Design review of a minibinder against an Oscillospiraceae transcriptional repressor

The starting design was a 72-residue minibinder that rested on its target through its first and third helices and nearby loops. The target was a transcriptional repressor from Oscillospiraceae, possibly just one domain of it. All structures and changes in binding were computed, and none was measured.

Target sequence: MKQQRNTRQRQLVLDVVRGRRDHPTAEQIYQSVREQDAHVSRGTVYRNLNLLCDNREIYRVVMSNSDRFDLRTDPHYHMHCLVCDSVVDVPYTYDRAYDETLEQETGYRVLCHHMVVEGVCPDCQRSETGSVQ

Starting binder sequence: RRKKSNSDLLMEIAAMVDEEEDDEEFIDRVERQLEALIERVGREGDEEALAIGVEALAEFRAERAARRARRQ

The two are predicted to dock like this:
């Protein structure tokens, strides 16, 4: 019973993350999970997010404010709008050649690198008085 | 590494106690830690995190009561 309940809640958290492409925060995931399980706590949701990340079933995007959660677990890049707080995938392919160059220059075995580019999205630029980019 | 947001920190503290935890001293210690963070968040004027923290504390206490009921 305890193990079945834990497995069901973990699957629900996983399904919520996998059903989104907007890189939700833990709080946003909690609100979605609560719609299907009114008794779930934030503690339970966060524990399951940690377990799913540790198992590489989802990915934690480290951010300057709240971390985000991503259904994609392959190396890739993100763009963060500091005005509206949206996060999107960068439309460039992961640059493995950069990892190889770093290995040659440093002697490290490079497993991957991460990048989050901070800026202002096109919609937010249009709303700003006097902004150009 | 930058310091976690108040919202993330509140959820991290709430997550320290497993659903099946039975160490009442540990649970009590985590509850006090959550209460202290909520007070600090309130002094900082972080209204969004304060609202989240109040709800998280209520959820934590409800889970604590449920654990006690299951053991009876």
């Amino acid at each position: 019973m305890k193990q079945q309940r834990n497995t069901r809640q973990r699957q629900l958290v996983l399904d919520v993350v996998r059903g989104r492409r907007d890189h939700p925060t833990a709080e946003q995931i909690y609100q979605s999970v609560r719609e299907q399980d009114a008794h779930v706590s934030r503690g339970t949701v966060y524990r399951n997010l940690n377990l799913l990340c540790d198992n590489r079933e989802i990915y934690r995007v480290v951010m300057s404010n709240s971390d985000r959660f991503d259904l994609r677990t392959d190396p890739h890049y993100h763009m963060h709008c500091l005005v509206c707080d949206s996060v999107v995938d960068v439309p460039y392919t992961y640059d493995r050649a950069y990892d190889e160059t770093l290995e040659q220059e440093t002697g490290y075995r490079v497993l991957c690198h991460h990048m989050v580019v901070e800026g202002v999205c096109p919609d937010c630029q249009r709303s700003e008085t006097g902004s150009v980019q | 590494r930058r310091k976690k947001s108040n919202s993330d920190l509140l959820m991290e503290i709430a997550a320290m106690v497993d659903e099946e935890e039975d160490d009442e001293e540990f649970i009590d210690r985590v509850e006090r830690q959550l209460e202290a963070l909520i007070e600090r968040v309130g002094r900082e004027g972080d209204e969004e995190a304060l609202a989240i923290g109040v709800e998280a504390l209520a959820e934590f206490r409800a889970e604590r009561a449920a654990r006690r009921a299951r053991r009876q």

On the binder's first helix, Met11 lay against the target's Ala26, Arg42 and Tyr46, with Glu12 and Ala15 also meeting Tyr46, while Asp8 reached the target loop at Ser66 and Asp67. In the binder loop that followed, Glu19 and Glu20 formed salt bridges with the target's Arg5 and Lys2. On the third helix, Ile52, Glu55 and Glu59 gathered around the target's Arg42, and Glu63 hydrogen-bonded to its Ser41 and Thr44. Each variant below swapped binder residues in the running best, initially this design.

On this prediction, Asp18→Pro/Glu20→Asp would make binding stronger, and the pair was carried forward. Loop position 18 only grazed the target's Arg47 before and after, and Asp20 kept the salt bridge to its Lys2. The binder's Glu19 gained a hydrogen bond to the target's Thr44. Proline may have steadied the loop, but neither swap was tested alone.

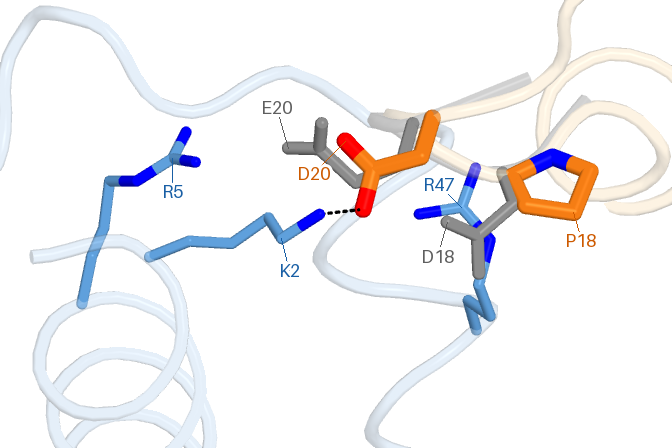
Asp18→Pro/Glu20→Asp near the target's Lys2, Arg5 and Arg47, with old side chains gray, new ones orange and target residues blue. Each close-up shows one of several predicted models, with close polar atoms joined by dashes; the description keeps to bonds found in a majority of the models.

Under Glu59→Gln/Glu63→Asp, interaction with the target was predicted to be disfavoured. On the third helix, Gln59 kept the hydrogen bonds to the target's Tyr30 and Arg42 backbone but, being neutral, lost the salt bridge to Arg42. The shorter Asp63 still bonded to the target's Ser41. Lost charge, shorter reach or both could have been responsible.

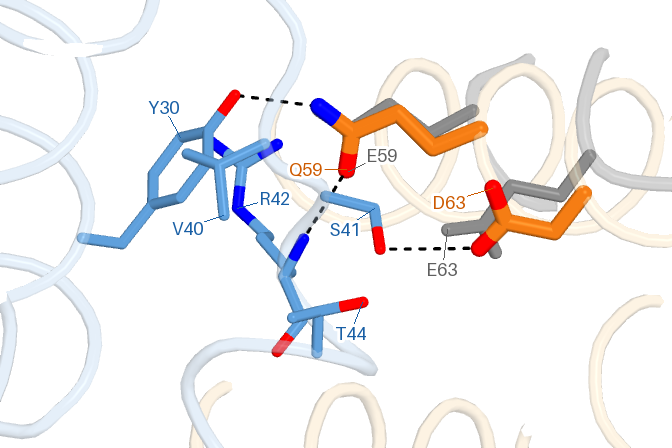
Glu59→Gln/Glu63→Asp beside the target's Tyr30, Ser41, Arg42 and Thr44.

With Met11→Arg, the binder was predicted to fall far short of the running best. Methionine had nestled among the target's Ala26, Glu27, Arg42 and Tyr46, and the variant could not be placed reliably. A positive charge probably suited this enclosed spot poorly, especially next to the target's own arginine.

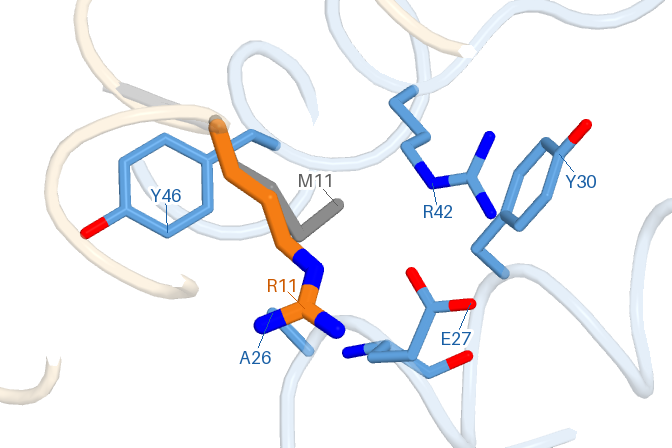
Met11→Arg, overlaid on the earlier pose, among the target's Ala26, Glu27, Tyr30, Arg42 and Tyr46.

Pro18→Leu/Glu19→Arg was expected to weaken the complex greatly. Again no dependable binding position emerged. Glu19 had paired with the target's Arg5 and bonded to its Thr44, so arginine there would plausibly turn attraction into repulsion, although the loss of proline may also have mattered.

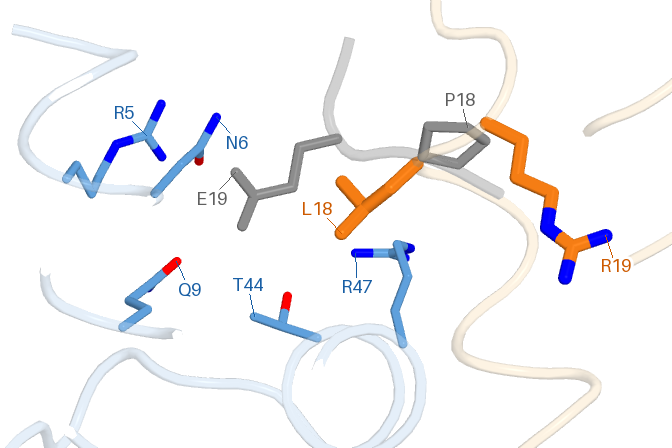
Pro18→Leu/Glu19→Arg, overlaid on the earlier pose, near the target's Arg5, Thr44 and Arg47.

Relative to the running best, Glu55→Lys made the modelled interaction neither stronger nor weaker, and was not kept. The salt bridge to the target's Arg42 gave way to a lysine lying against that like charge, and the binder's Ile52 lost touch with it. That bridge apparently contributed little, perhaps because the binder's Glu59 also paired with Arg42.

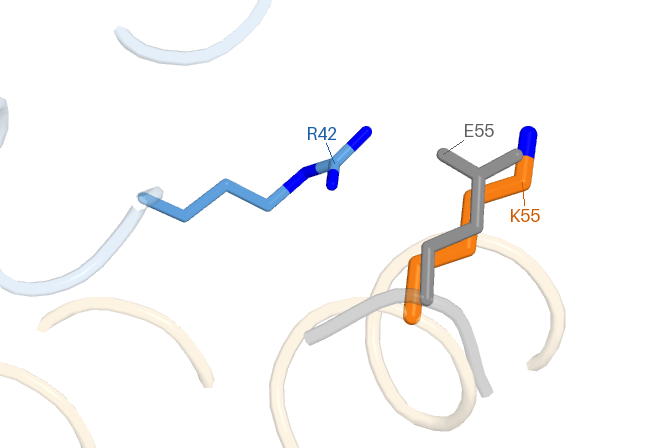
Glu55→Lys beside the target's Arg42.

The Ala56→Thr variant gained predicted affinity and became the running best. Both residues, on the third helix, only brushed the target's Arg42. The one new feature was a like-charge approach between the binder's Lys4 and the target's Arg60, so the contacts did not explain the gain.

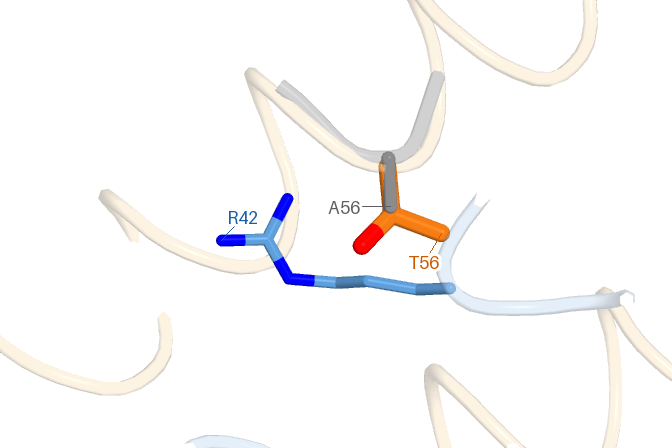
Ala56→Thr beside the target's Arg42.

Asp8→Leu/Glu63→Leu made predicted binding much weaker. Leu8 leaned on the target's Tyr46 and Asp67 but could not replace the hydrogen bond to the Asp67 backbone, and the binder's Ser5 lost its bond to Ser66. Leu63 gave up hydrogen bonds to the target's Ser41 and Thr44. Nonpolar side chains seemed ill suited to these polar partners, though their separate costs were unknown.

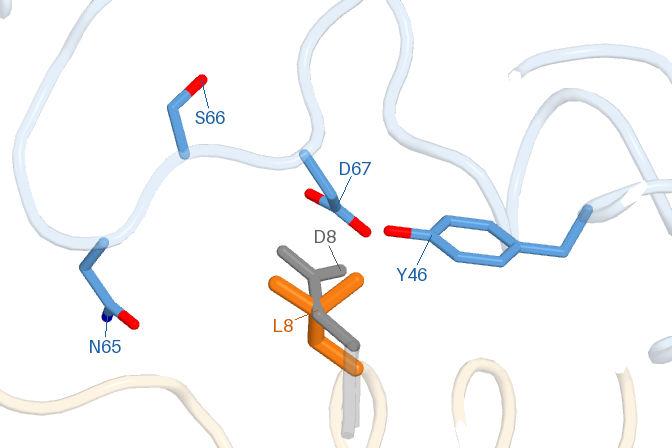
Asp8→Leu near the target's Tyr46, Asn65, Ser66 and Asp67.

Under Glu12→Asp/Glu55→Lys, the computed interaction was essentially unaffected, and neither swap was kept. Asp12, on the first helix, stayed against the target's Tyr46 and added a hydrogen bond to its Asn50, while Lys55 again forfeited the Arg42 salt bridge. Since Lys55 alone had made little difference, the new bond seemed to add little.

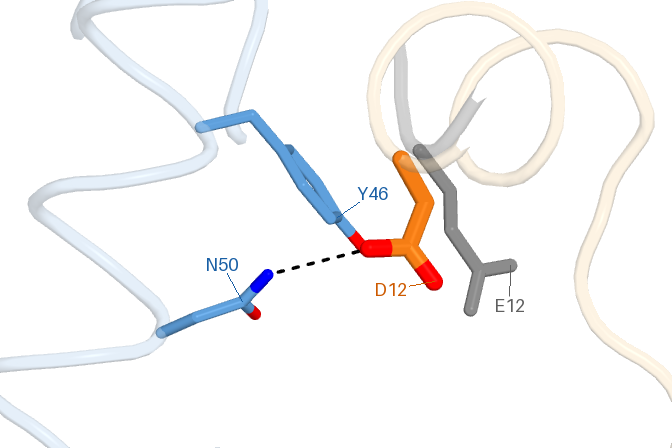
Glu12→Asp beside the target's Tyr46 and Asn50.

Assessed alone, Glu59→Gln was predicted to perform like the running best, which stayed in place. Glutamine again preserved the hydrogen bonds to the target's Tyr30 and Arg42 backbone without the salt bridge, and the binder's Glu55 picked up a bridge to the target's Arg34. The charge at 59 thus looked dispensable. This cast suspicion on Asp63 in the earlier pair, though that variant lacked Thr56.

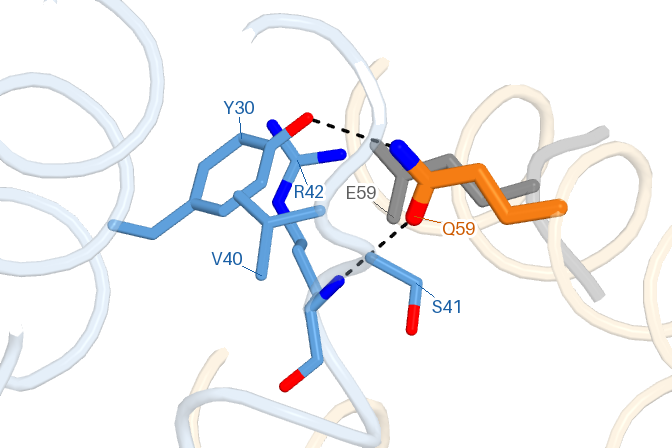
Glu59→Gln beside the target's Tyr30, Ser41 and Arg42.

Glu59→Ser/Glu63→Leu was expected to weaken the complex severely. The model found no trustworthy placement. Serine was probably too short to span the target's Tyr30 and Arg42 backbone as glutamate and glutamine had, and leucine's side chain could not hydrogen-bond to Ser41 or Thr44. Either loss might have dominated.

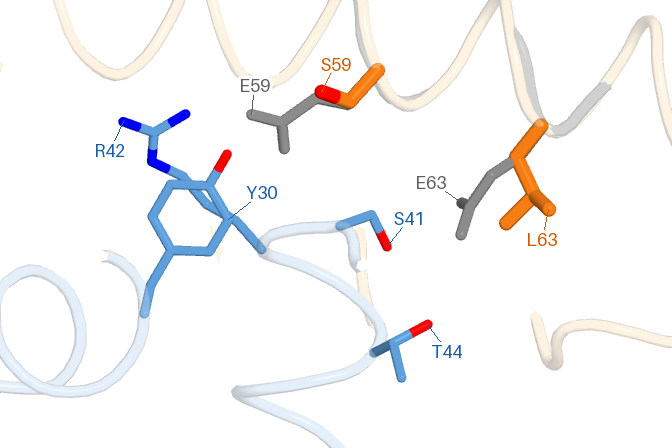
Glu59→Ser/Glu63→Leu, overlaid on the earlier pose, near the target's Tyr30, Ser41, Arg42 and Thr44.

Against the running best, Pro18→Glu left the predicted interaction about equal, and proline stayed. Glutamate, like proline, only skimmed the target's Arg47 and formed no salt bridge with it. Proline was apparently not essential, which weakened the idea that loop stiffening explained the first gain.

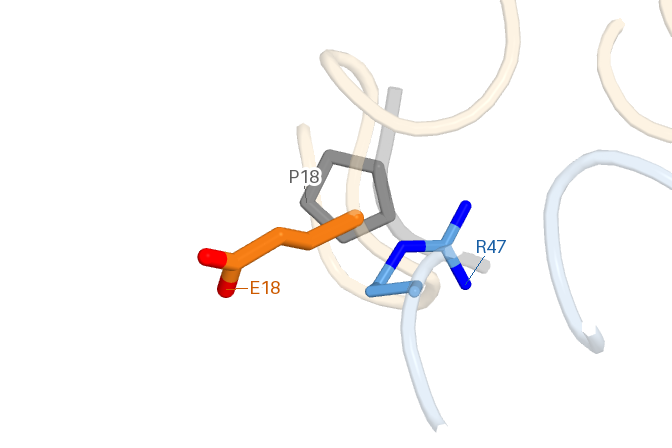
Pro18→Glu near the target's Arg47.

The Ala15→Ile variant lost a great deal of predicted affinity. Alanine, on the first helix, had sat close against the target's Gly43, Tyr46 and Arg47. Isoleucine touched the same residues, but the binder shifted, the backbone hydrogen bond to Arg47 disappeared, and Met11 lost the target's Ala26 and Glu27. The branched side chain probably wedged the helix out of its seat.

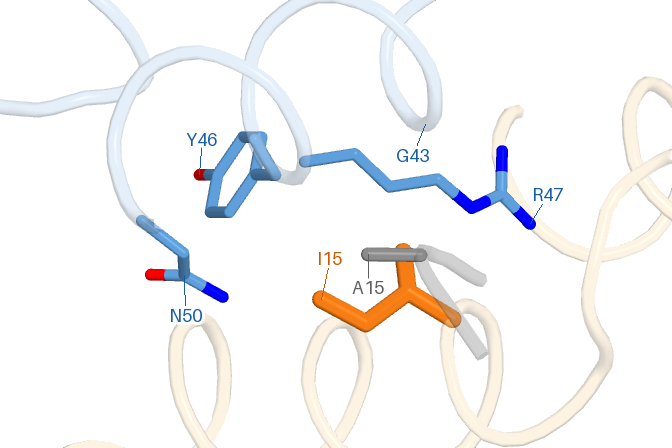
Ala15→Ile against the target's Gly43, Tyr46, Arg47 and Asn50.

On this prediction, Arg2→Tyr would make binding no different, and it was not adopted. Neither residue held a lasting contact with the target, so this position near the binder's tip seemed to have little influence.

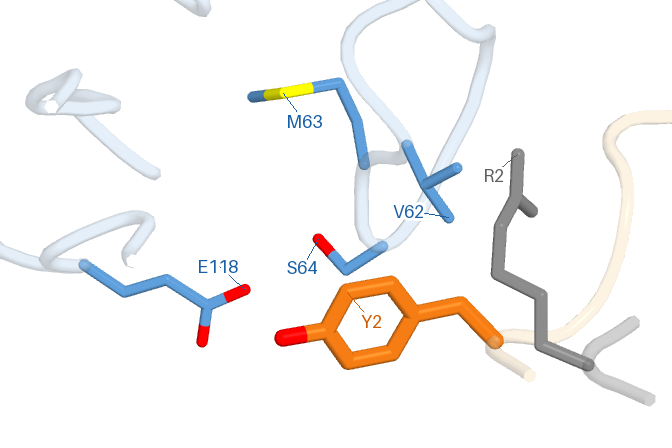
Arg2→Tyr, with the old binder overlaid on the new pose, near the target's Val62, Met63, Ser64 and Glu118.

Under Met11→Phe, interaction with the target was predicted to be favoured, and the swap was carried forward. The ring kept methionine's contacts with the target's Ala26, Glu27, Arg42 and Tyr46 and also reached Tyr30, against which the binder's Glu59 now rested as well. A broad, uncharged ring likely filled the space between the tyrosines better, outweighing Ala15's lost Gly43 contact and Arg47 backbone bond.

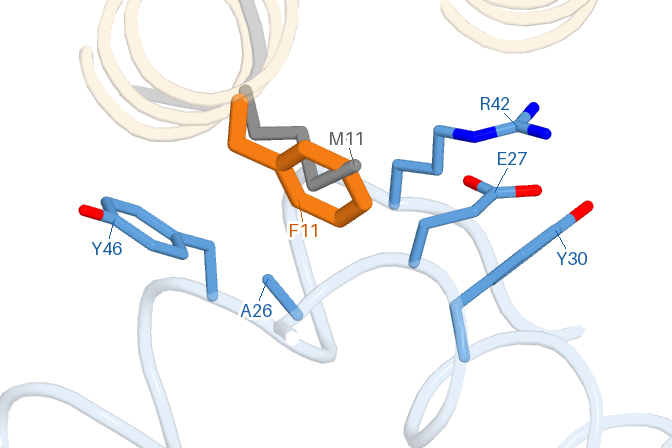
Met11→Phe among the target's Ala26, Glu27, Tyr30, Arg42 and Tyr46.

With Asp8→Ser, the binder was predicted to underperform the running best. Serine hydrogen-bonded to the target's Ser66 but lost aspartate's bond to the Asp67 backbone. That bond appeared to be worth more than relief from the like charge of Asp67, consistent with the earlier leucine variant.

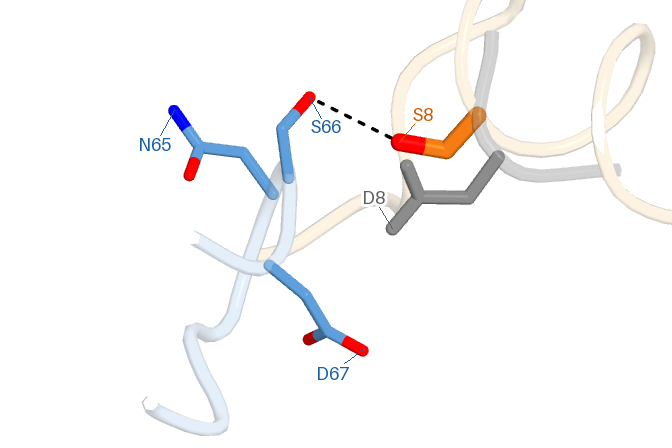
Asp8→Ser beside the target's Asn65, Ser66 and Asp67.

Ile52→Glu was expected to leave the complex about unchanged, and isoleucine was retained. On the third helix it had touched the target's Glu27 and Arg42, whereas glutamate met only Glu27, a like charge. The binder's Ala14 gained a backbone hydrogen bond to the target's Arg47. That may have compensated, or position 52 may simply have been forgiving.

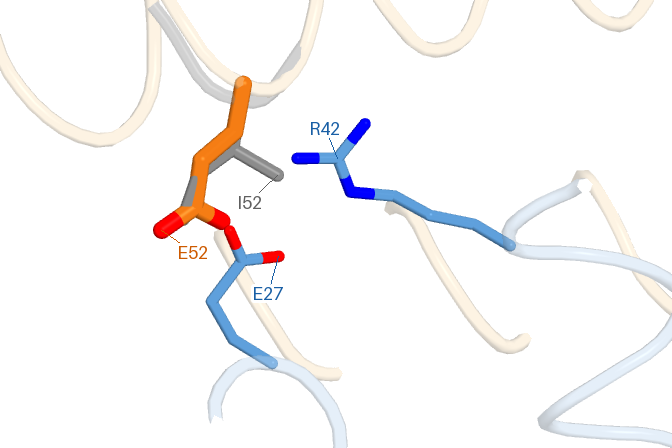
Ile52→Glu near the target's Glu27 and Arg42.

Compared with the running best, Glu19→Asp made the modelled interaction neither stronger nor weaker, so glutamate remained. The shorter acid still formed the salt bridge to the target's Arg5, suggesting that charge mattered more than length at this loop position.

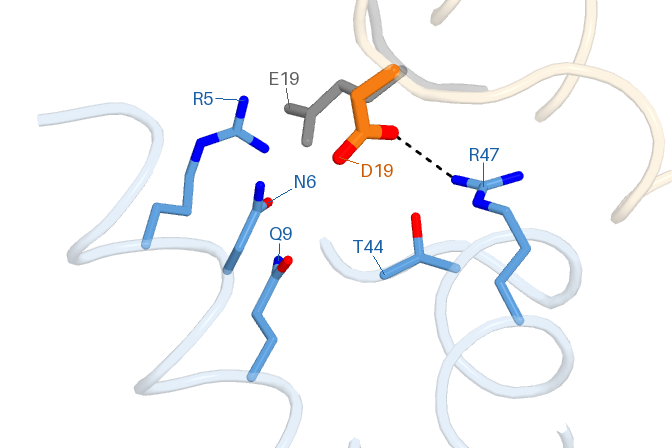
Glu19→Asp near the target's Arg5, Asn6, Thr44 and Arg47.

The Glu19→Lys/Glu55→Val variant lost predicted affinity heavily. Lys19 abandoned the bridge to the target's Arg5 and only grazed Arg47, while Val55 lost the Arg42 bridge and made faint contact with Arg42 and Tyr30. Because position 55 had tolerated charge reversal, position 19 was the likelier cause, though valine was never tested alone.

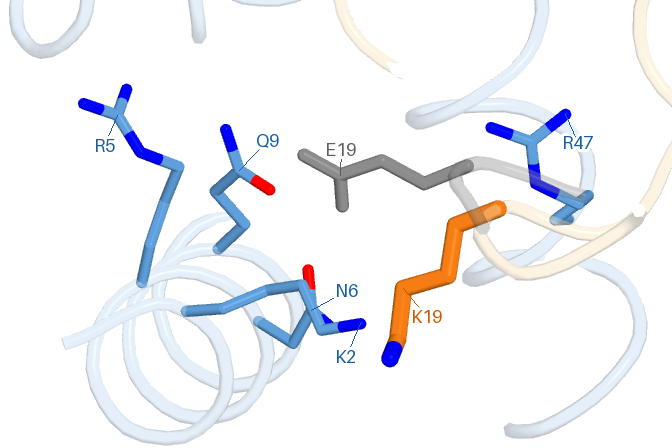
Glu19→Lys near the target's Lys2, Arg5 and Arg47.

The best design overall carried Met11→Phe/Asp18→Pro/Glu20→Asp/Ala56→Thr. It was predicted to bind far better than the starting design, and its interface was modelled with confidence.

Final binder sequence: RRKKSNSDLLFEIAAMVPEDEDDEEFIDRVERQLEALIERVGREGDEEALAIGVETLAEFRAERAARRARRQ

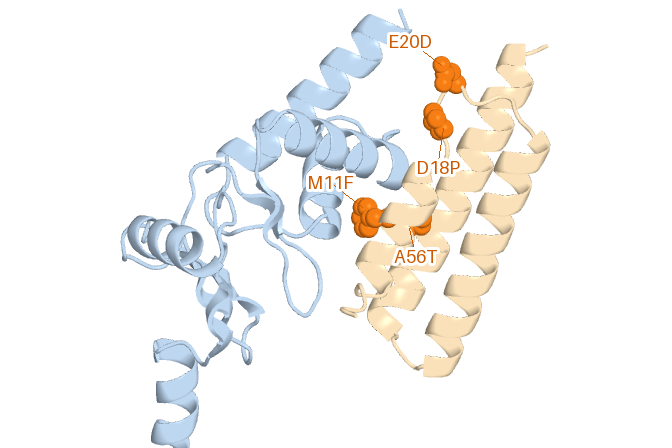
The whole final complex, with the target pale blue, the binder pale orange and side chains differing from the start as orange spheres.

For this target, the predictions favoured a first helix seated closely against Tyr46. Binder position 11 did best with an aromatic ring among the target's Ala26, Glu27, Tyr30, Arg42 and Tyr46, and poorly with arginine. Position 15 favoured small alanine over bulky isoleucine. Position 8 favoured aspartate, bonded to the backbone of the target's Asp67, even beside that like charge.

Around this core, the predictions favoured an acid of either length at binder position 19, facing the target's Arg5, and a long polar side chain, glutamate or glutamine, at 59 for its Tyr30 and Arg42 backbone. Glutamate at 63, bonded to the target's Ser41, was the safest choice. Positive charge at 19, serine at 59 and leucine at 8 or 63 looked best avoided, though each was seen only in paired swaps. Thr56 and the Pro18/Asp20 pair were worth keeping, for reasons that remained unclear. Binder positions 2, 12, 18, 52 and 55 each accepted a substitution with little predicted effect, so a salt bridge in the model was not always a sign that a position carried the interface.